The target is isopentenyl-diphosphate delta-isomerase, an enzyme of isoprenoid biosynthesis. Its site for the binder combines a helical surface with neighbouring strands and loops.

Target sequence: MEEKVILVDEQDQEIGEGEKMDVHREGRLHRSFSIFIFNSKGEMLLQKRAKSKYHSGGLWTNACCGHPHPGEKTQEAAVRRLKEEMGFDCELQEILQFTYKVKLDHGLWEHEVDHTFRGVYDGEIHPNPDEADDFKWVGRITLLQDVREHPNHYTEWFKIALERVFDRTSLQL

Starting minibinder, 64 residues: MFLKIVEKVMIEQGFSESERKAGIKKLIKMEKAGEIQFYVADSAADIKKAIKEAVKLAKKKMKQ

The binder's first two helices lie against a target helix that presents Arg140, Ile141, Thr142, Leu144, Gln145 and Arg148, while a binder loop runs beside target Phe38, Ser40 and Lys41. All structures and binding outcomes here are computed, not measured. Each variant is made from, and compared with, the best design so far, called the parent sequence.

## Variant 1: Ile28Val, Glu31Asp, Leu57Arg

In binder helix 2, Ile28 rests on target Ile141, Thr142 and Gln145, and Glu31 hydrogen-bonds to the Thr142 side chain and the backbone of Arg140 through Thr142. Leu57, in helix 3, has no consistent target contact. Together, the mutations greatly weaken predicted binding. The binder cannot be placed reliably, and the effects of shortening the interface residues cannot be separated from that of adding arginine.

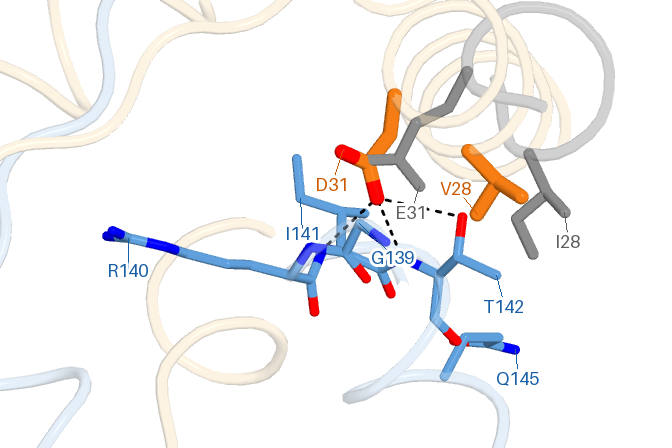
Glu31Asp and Ile28Val, with old side chains in gray, new ones in orange, and target Gly139, Arg140, Ile141, Thr142 and Gln145 in blue. Here and below, any dashes link polar atoms that lie close in one sampled model; the discussion ignores those that don't recur across predictions.

## Variant 2: Leu3Gln

Leu3, in binder helix 1, lies against target Leu144 and Arg148. Think of Leu3Gln as a downgrade to predicted binding. No dependable pose emerges, but a polar amide is probably a poor partner for the hydrocarbon side chain of Leu144.

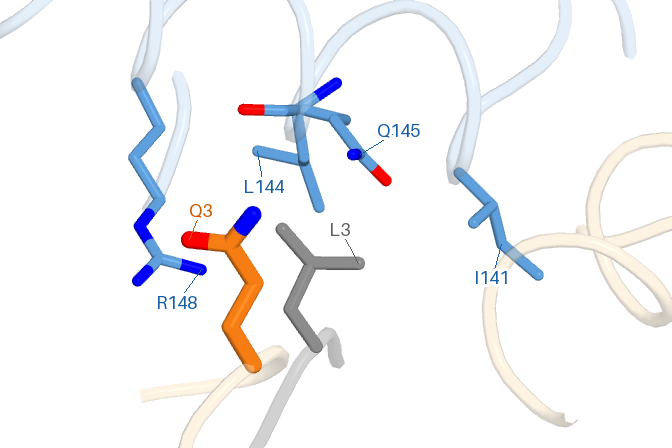
Leu3Gln with target Ile141, Leu144, Gln145 and Arg148.

## Variant 3: Phe2Tyr, Phe38Ile, Ser43His

Phe2, in binder helix 1, covers target Arg140, Ile141 and Leu144. In the binder loop, Phe38 meets target Arg140 and Ile141, while Ser43 has no regular partner. Predicted recognition of the target is much poorer in this variant, and its placement is uncertain. Adding a hydroxyl to one ring or removing the other could disturb nonpolar packing, though neither mutation is tested alone.

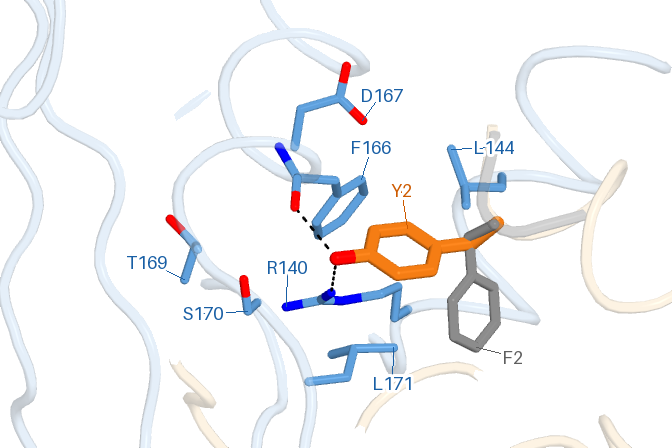
Phe2Tyr with target residues including Arg140, Leu144 and Phe166.

## Variant 4: Met1Ser

Met1, at the binder's amino terminus, makes a backbone hydrogen bond to target Glu163. Met1Ser is a large predicted improvement on the parent sequence and is carried forward. The serine only grazes Glu163, and the binder shifts on the target. A smaller terminal residue may allow better seating, but the local contacts do not explain the gain.

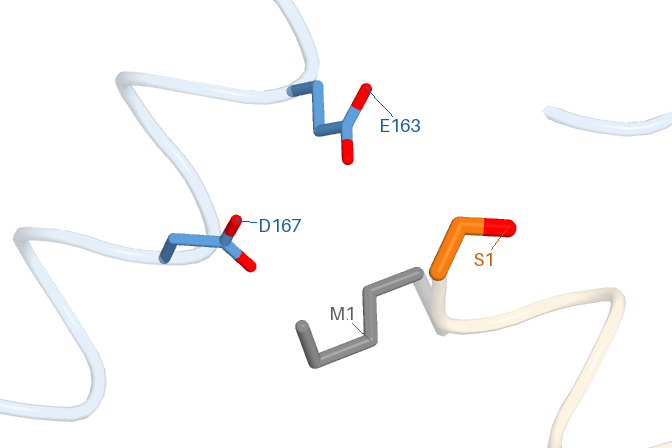
Met1Ser with target Glu163 and Asp167.

## Variant 5: Glu31Asp

Binder Glu31 sits against target Gly139 and Ile141 and hydrogen-bonds to the start of the target helix, where exposed backbone NH groups suit a carboxylate. The computed outcome for Glu31Asp is a large loss. Aspartate retains the bonds to Thr142 but not those to the Arg140 and Ile141 backbone, and binder Ile28 loses contact with Ile141. The charge is the same, so the likely problem is shorter reach.

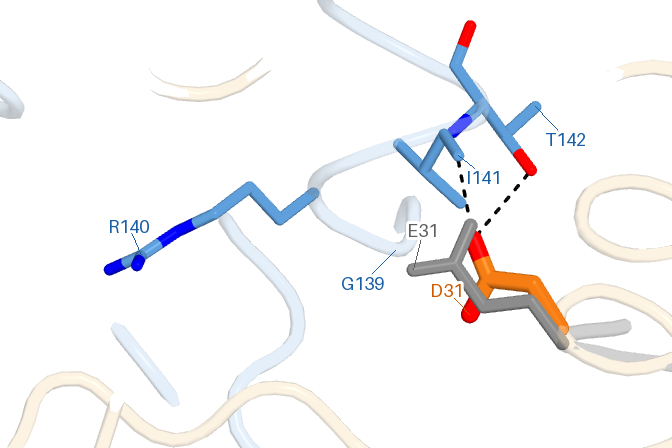
Glu31Asp with target Gly139, Arg140, Ile141 and Thr142.

## Variant 6: Lys32Arg

Lys32, in binder helix 2, makes only glancing contact with target Thr142. Lys32Arg is expected to give a poorer binder than the parent sequence. Arginine is just as peripheral, and binder Val40 gains contact with target Arg118. Neither observation accounts for the decline.

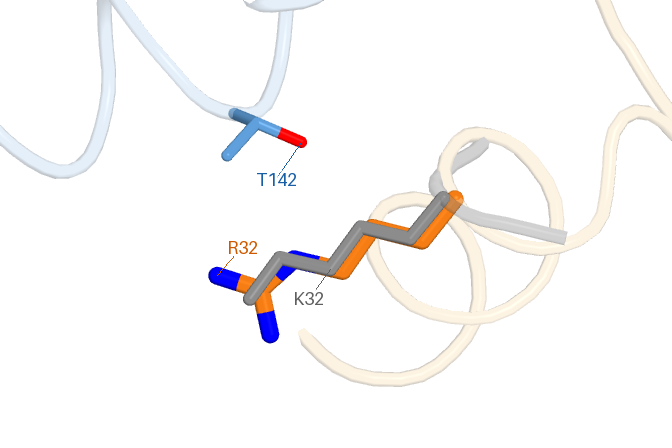
Lys32Arg with target Thr142.

## Variant 7: Glu31Thr

Threonine replaces binder Glu31, which caps the target helix at Arg140, Ile141 and Thr142. The mutation sharply weakens modelled binding and leaves no trustworthy pose. Threonine can form hydrogen bonds, but it is short and uncharged, so it probably cannot reproduce the cap.

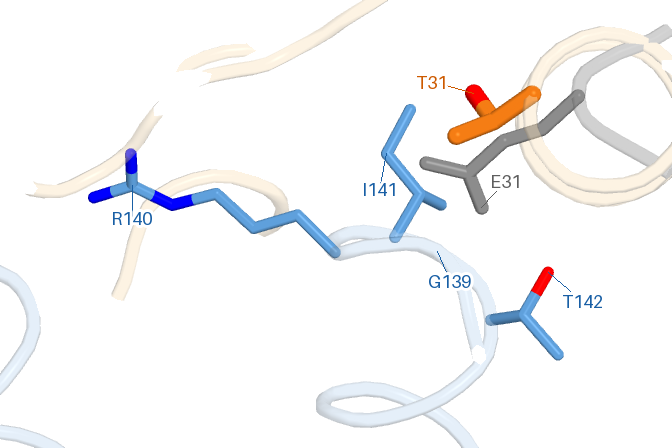
Glu31Thr, overlaid on the parent's pose, with target Gly139 through Thr142.

## Variant 8: Phe2Leu

The ring of binder Phe2 spans target Arg140, Ile141 and Leu144. Phe2Leu amounts to a major downgrade in predicted binding. Leucine still meets Arg140 and Leu144 but misses Ile141. New contacts from binder Leu3 to target Gln145 and from binder Val40 to target Arg118 do not compensate. Hydrophobicity alone seems insufficient here, and the ring's broad, flat shape probably matters.

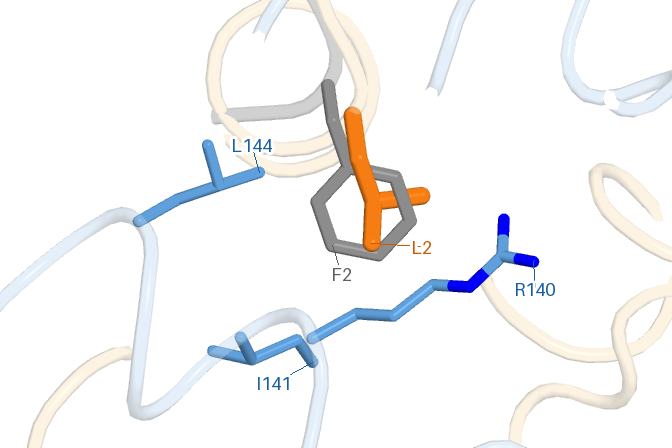
Phe2Leu with target Arg140, Ile141 and Leu144.

## Variant 9: Gln37Tyr, Ala41Gln

In the binder loop, Gln37 lies against target Lys41, and Ala41 brushes target Thr169. Predicted recognition is better in this variant, which becomes the parent sequence. Tyr37 keeps the Lys41 contact, and Gln41 remains at the fringe of Thr169. An aromatic ring may offer the lysine's hydrocarbon stem more surface, but either mutation could be responsible.

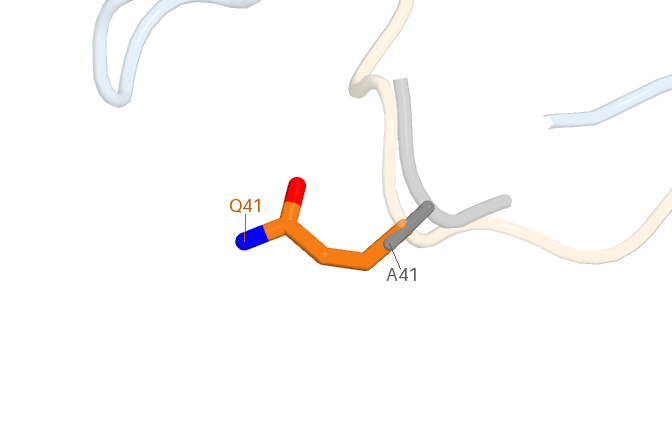
Ala41Gln, with no target residue near enough to be drawn.

## Variant 10: Ser1Gln, Phe2Gln, Ile28Asn

Binder Ser1 skims target Glu163, Phe2 covers Arg140, Ile141 and Leu144, and Ile28 meets Ile141, Thr142 and Gln145. The combination is a severe predicted regression from the parent sequence. The bound arrangement is unresolved. Polar amides at positions 2 and 28 plausibly strip away the nonpolar cover of target Ile141, although individual contributions are unknown.

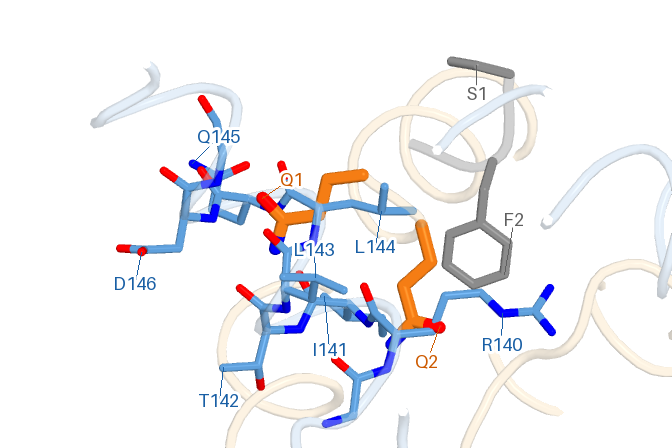
Phe2Gln and Ser1Gln, overlaid on the parent's pose, with target Gly139 through Val147.

## Variant 11: Tyr39Pro, Val40Ile, Asp42Leu

Along the binder loop, Tyr39 leans on target Lys41, Val40 contacts target Phe38 and Thr169, and Asp42 lightly touches target Thr169 and Ser170. Against the parent sequence, the computed outcome is a gain, and all three mutations are kept.

Pro39 only skims target Ser40, Lys41 and Gly42, Ile40 keeps the valine's partners, and Leu42 has no lasting contact. Binder Phe38 gains a backbone-to-backbone hydrogen bond with target Lys41, while binder Leu3 leaves target Arg148. Proline may hold the loop in a shape that favors this bond, and isoleucine may fill its site better, but neither effect is isolated.

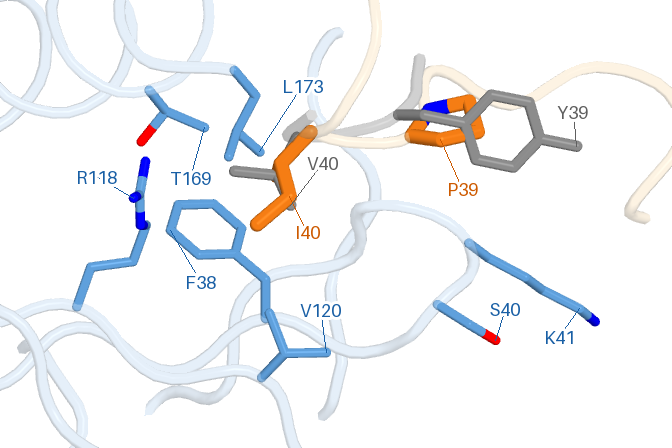
Val40Ile and Tyr39Pro with target residues including Phe38, Ser40, Lys41 and Thr169.

## Variant 12: Ile28Tyr

Binder Ile28 fits against target Ile141, Thr142 and Gln145. Ile28Tyr is expected to give a far poorer binder than the parent sequence. Tyrosine keeps those neighbours, but binder Glu7 loses its salt bridge to target Arg148, binder Ile24 its contact with Gln145, and binder Phe38 its backbone bond to Lys41. Such scattered losses suggest that the bulky ring pries the surfaces apart.

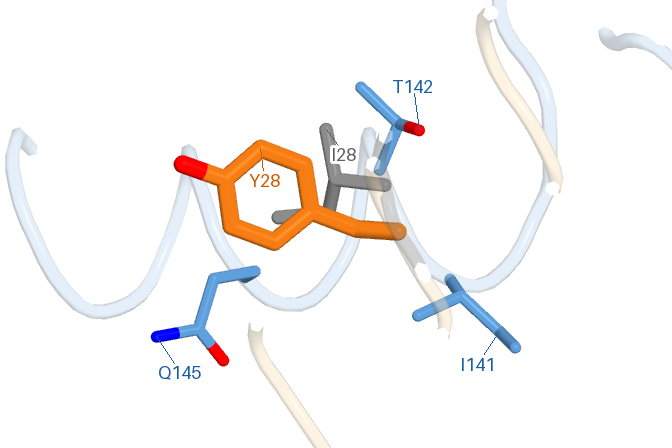
Ile28Tyr with target Ile141, Thr142 and Gln145.

## Variant 13: Glu7Asp, Lys59Gln

Glu7, in binder helix 1, forms a salt bridge with target Arg148, while Lys59, in helix 3, has no persistent target contact. The mutations leave predicted binding essentially unchanged and are not adopted. The shorter Asp7 loses the bridge, and binder Leu3 regains contact with Arg148. Either the bridge contributes little or other changes offset its loss.

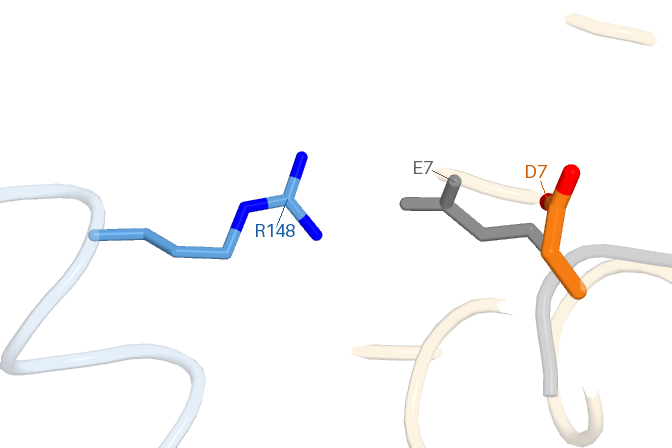
Glu7Asp with target Arg148.

## Variant 14: Ile28Val, Tyr37Ser, Gln41Gly

Binder Ile28 contacts target Ile141, Thr142 and Gln145, Tyr37 lies along target Lys41, and Gln41 has no regular partner. Think of this set as roughly neutral for predicted binding, so the parent sequence stays.

Val28 keeps the isoleucine's partners, while Ser37 hardly reaches Lys41. Gly41 gains a backbone-to-backbone hydrogen bond with target Thr169 as binder Phe38 loses its own with Lys41, so gains and losses may cancel. Valine's apparent tolerance here, together with variant 5, points to Glu31Asp as a likelier cause of the loss in variant 1.

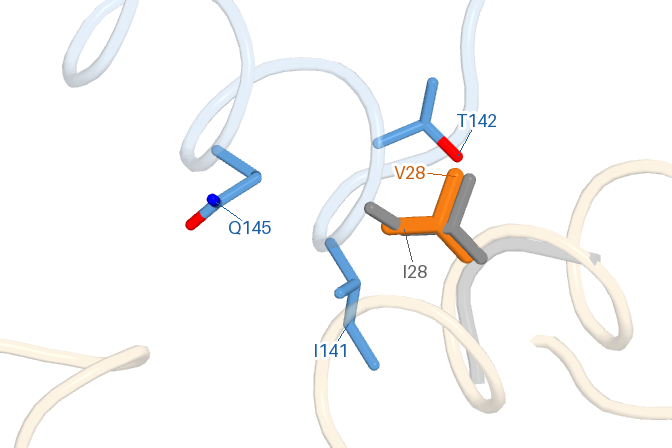
Ile28Val with target Ile141, Thr142 and Gln145.

## Variant 15: Glu31Leu, Phe38Ile, Ile40Val

Binder Glu31 caps the target helix, binder Phe38 touches target Ile141 and bonds to the Lys41 backbone, and binder Ile40 rests on target Phe38 and Thr169. Modelled recognition is far poorer in this variant, with no reliable placement. Leucine's side chain cannot accept hydrogen bonds, so loss of the cap is a likely cause, to which the loop mutations may add.

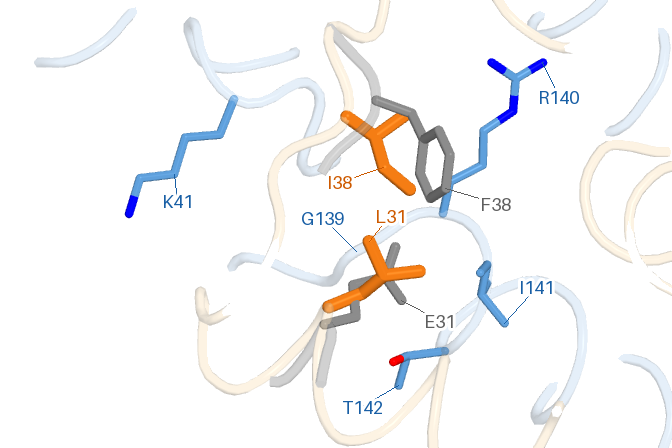
Glu31Leu and Phe38Ile, overlaid on the parent's pose, with target Lys41 and Gly139 through Thr142.

## Variant 16: Leu3Ser, Lys32His, Ile40Ala

Binder Leu3 now lies against target Leu144 and Gln145, Lys32 grazes Thr142, and Ile40 contacts target Phe38 and Thr169. The prediction is a large regression from the parent sequence. Ser3 hydrogen-bonds to target Arg148, which loses its salt bridge with binder Glu7. His32 settles against Thr142, and Ala40 retains only target Phe38. The new contacts probably cannot repay the nonpolar surface removed at positions 3 and 40.

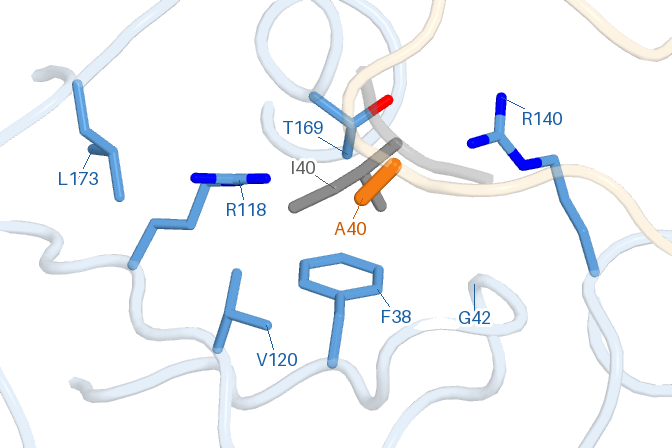
Ile40Ala with target residues including Phe38, Arg118, Val120 and Thr169.

## Variant 17: Phe2His, Ser43Leu

Binder Phe2 sits across target Arg140, Ile141 and Leu144, while Ser43 makes no sustained contact. The computed outcome for this pair is a heavy loss. His2 touches Arg140 and Leu144 and hydrogen-bonds to Arg140, but misses Ile141. Leu43 reaches target Leu171 and Leu173, binder Leu3 regains target Arg148, and binder Phe38 loses its backbone bond to Lys41. The parallel with Phe2Leu suggests that the missing Ile141 contact matters, though Ser43Leu may contribute.

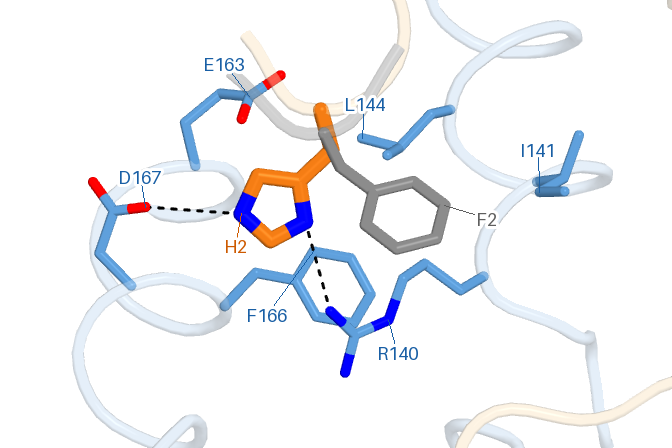
Phe2His with target residues including Arg140, Ile141 and Leu144.

## The best design and the target's preferences

Variant 11 ranks highest overall, carrying Met1Ser, Gln37Tyr, Tyr39Pro, Val40Ile, Ala41Gln and Asp42Leu. Its predicted binding is far better than that of the starting design, and its interface is modelled with confidence.

Final sequence: SFLKIVEKVMIEQGFSESERKAGIKKLIKMEKAGEIYFPIQLSAADIKKAIKEAVKLAKKKMKQ

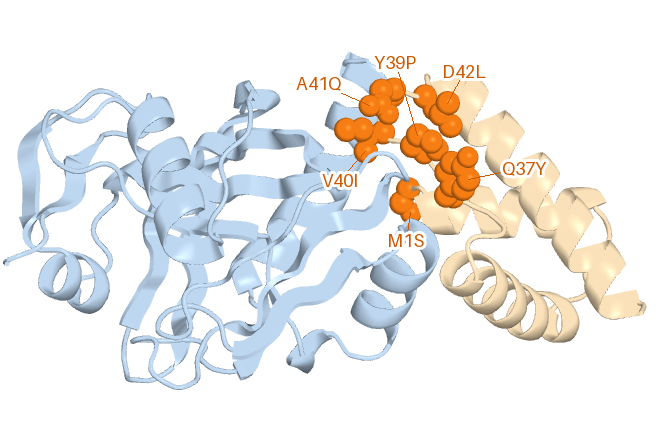
The final complex, with the target in pale blue, the binder in pale orange, and side chains that differ from the start as orange spheres.

The predictions favor a binder that caps the target helix at Arg140 through Thr142 and surrounds Ile141 with nonpolar side chains. The cap calls for glutamate at binder position 31, where even aspartate falls short. The packing is best served by phenylalanine at position 2, leucine at 3 and a compact branched residue at 28, either isoleucine or possibly valine. Binder Ile24, Leu27 and Phe38 complete this surface, though none is varied alone.

At the edges, the predictions favor serine over methionine at position 1, and a loop that meets target Lys41 through Tyr37 and the backbone beside Pro39, with Ile40 against target Phe38 and Thr169. These loop preferences rest on grouped mutations, and the Glu7 salt bridge appears dispensable. The changes to avoid, by these predictions, are a shorter or uncharged residue at 31, smaller or polar residues at 2 and 3, a bulky ring at 28 and arginine at 32.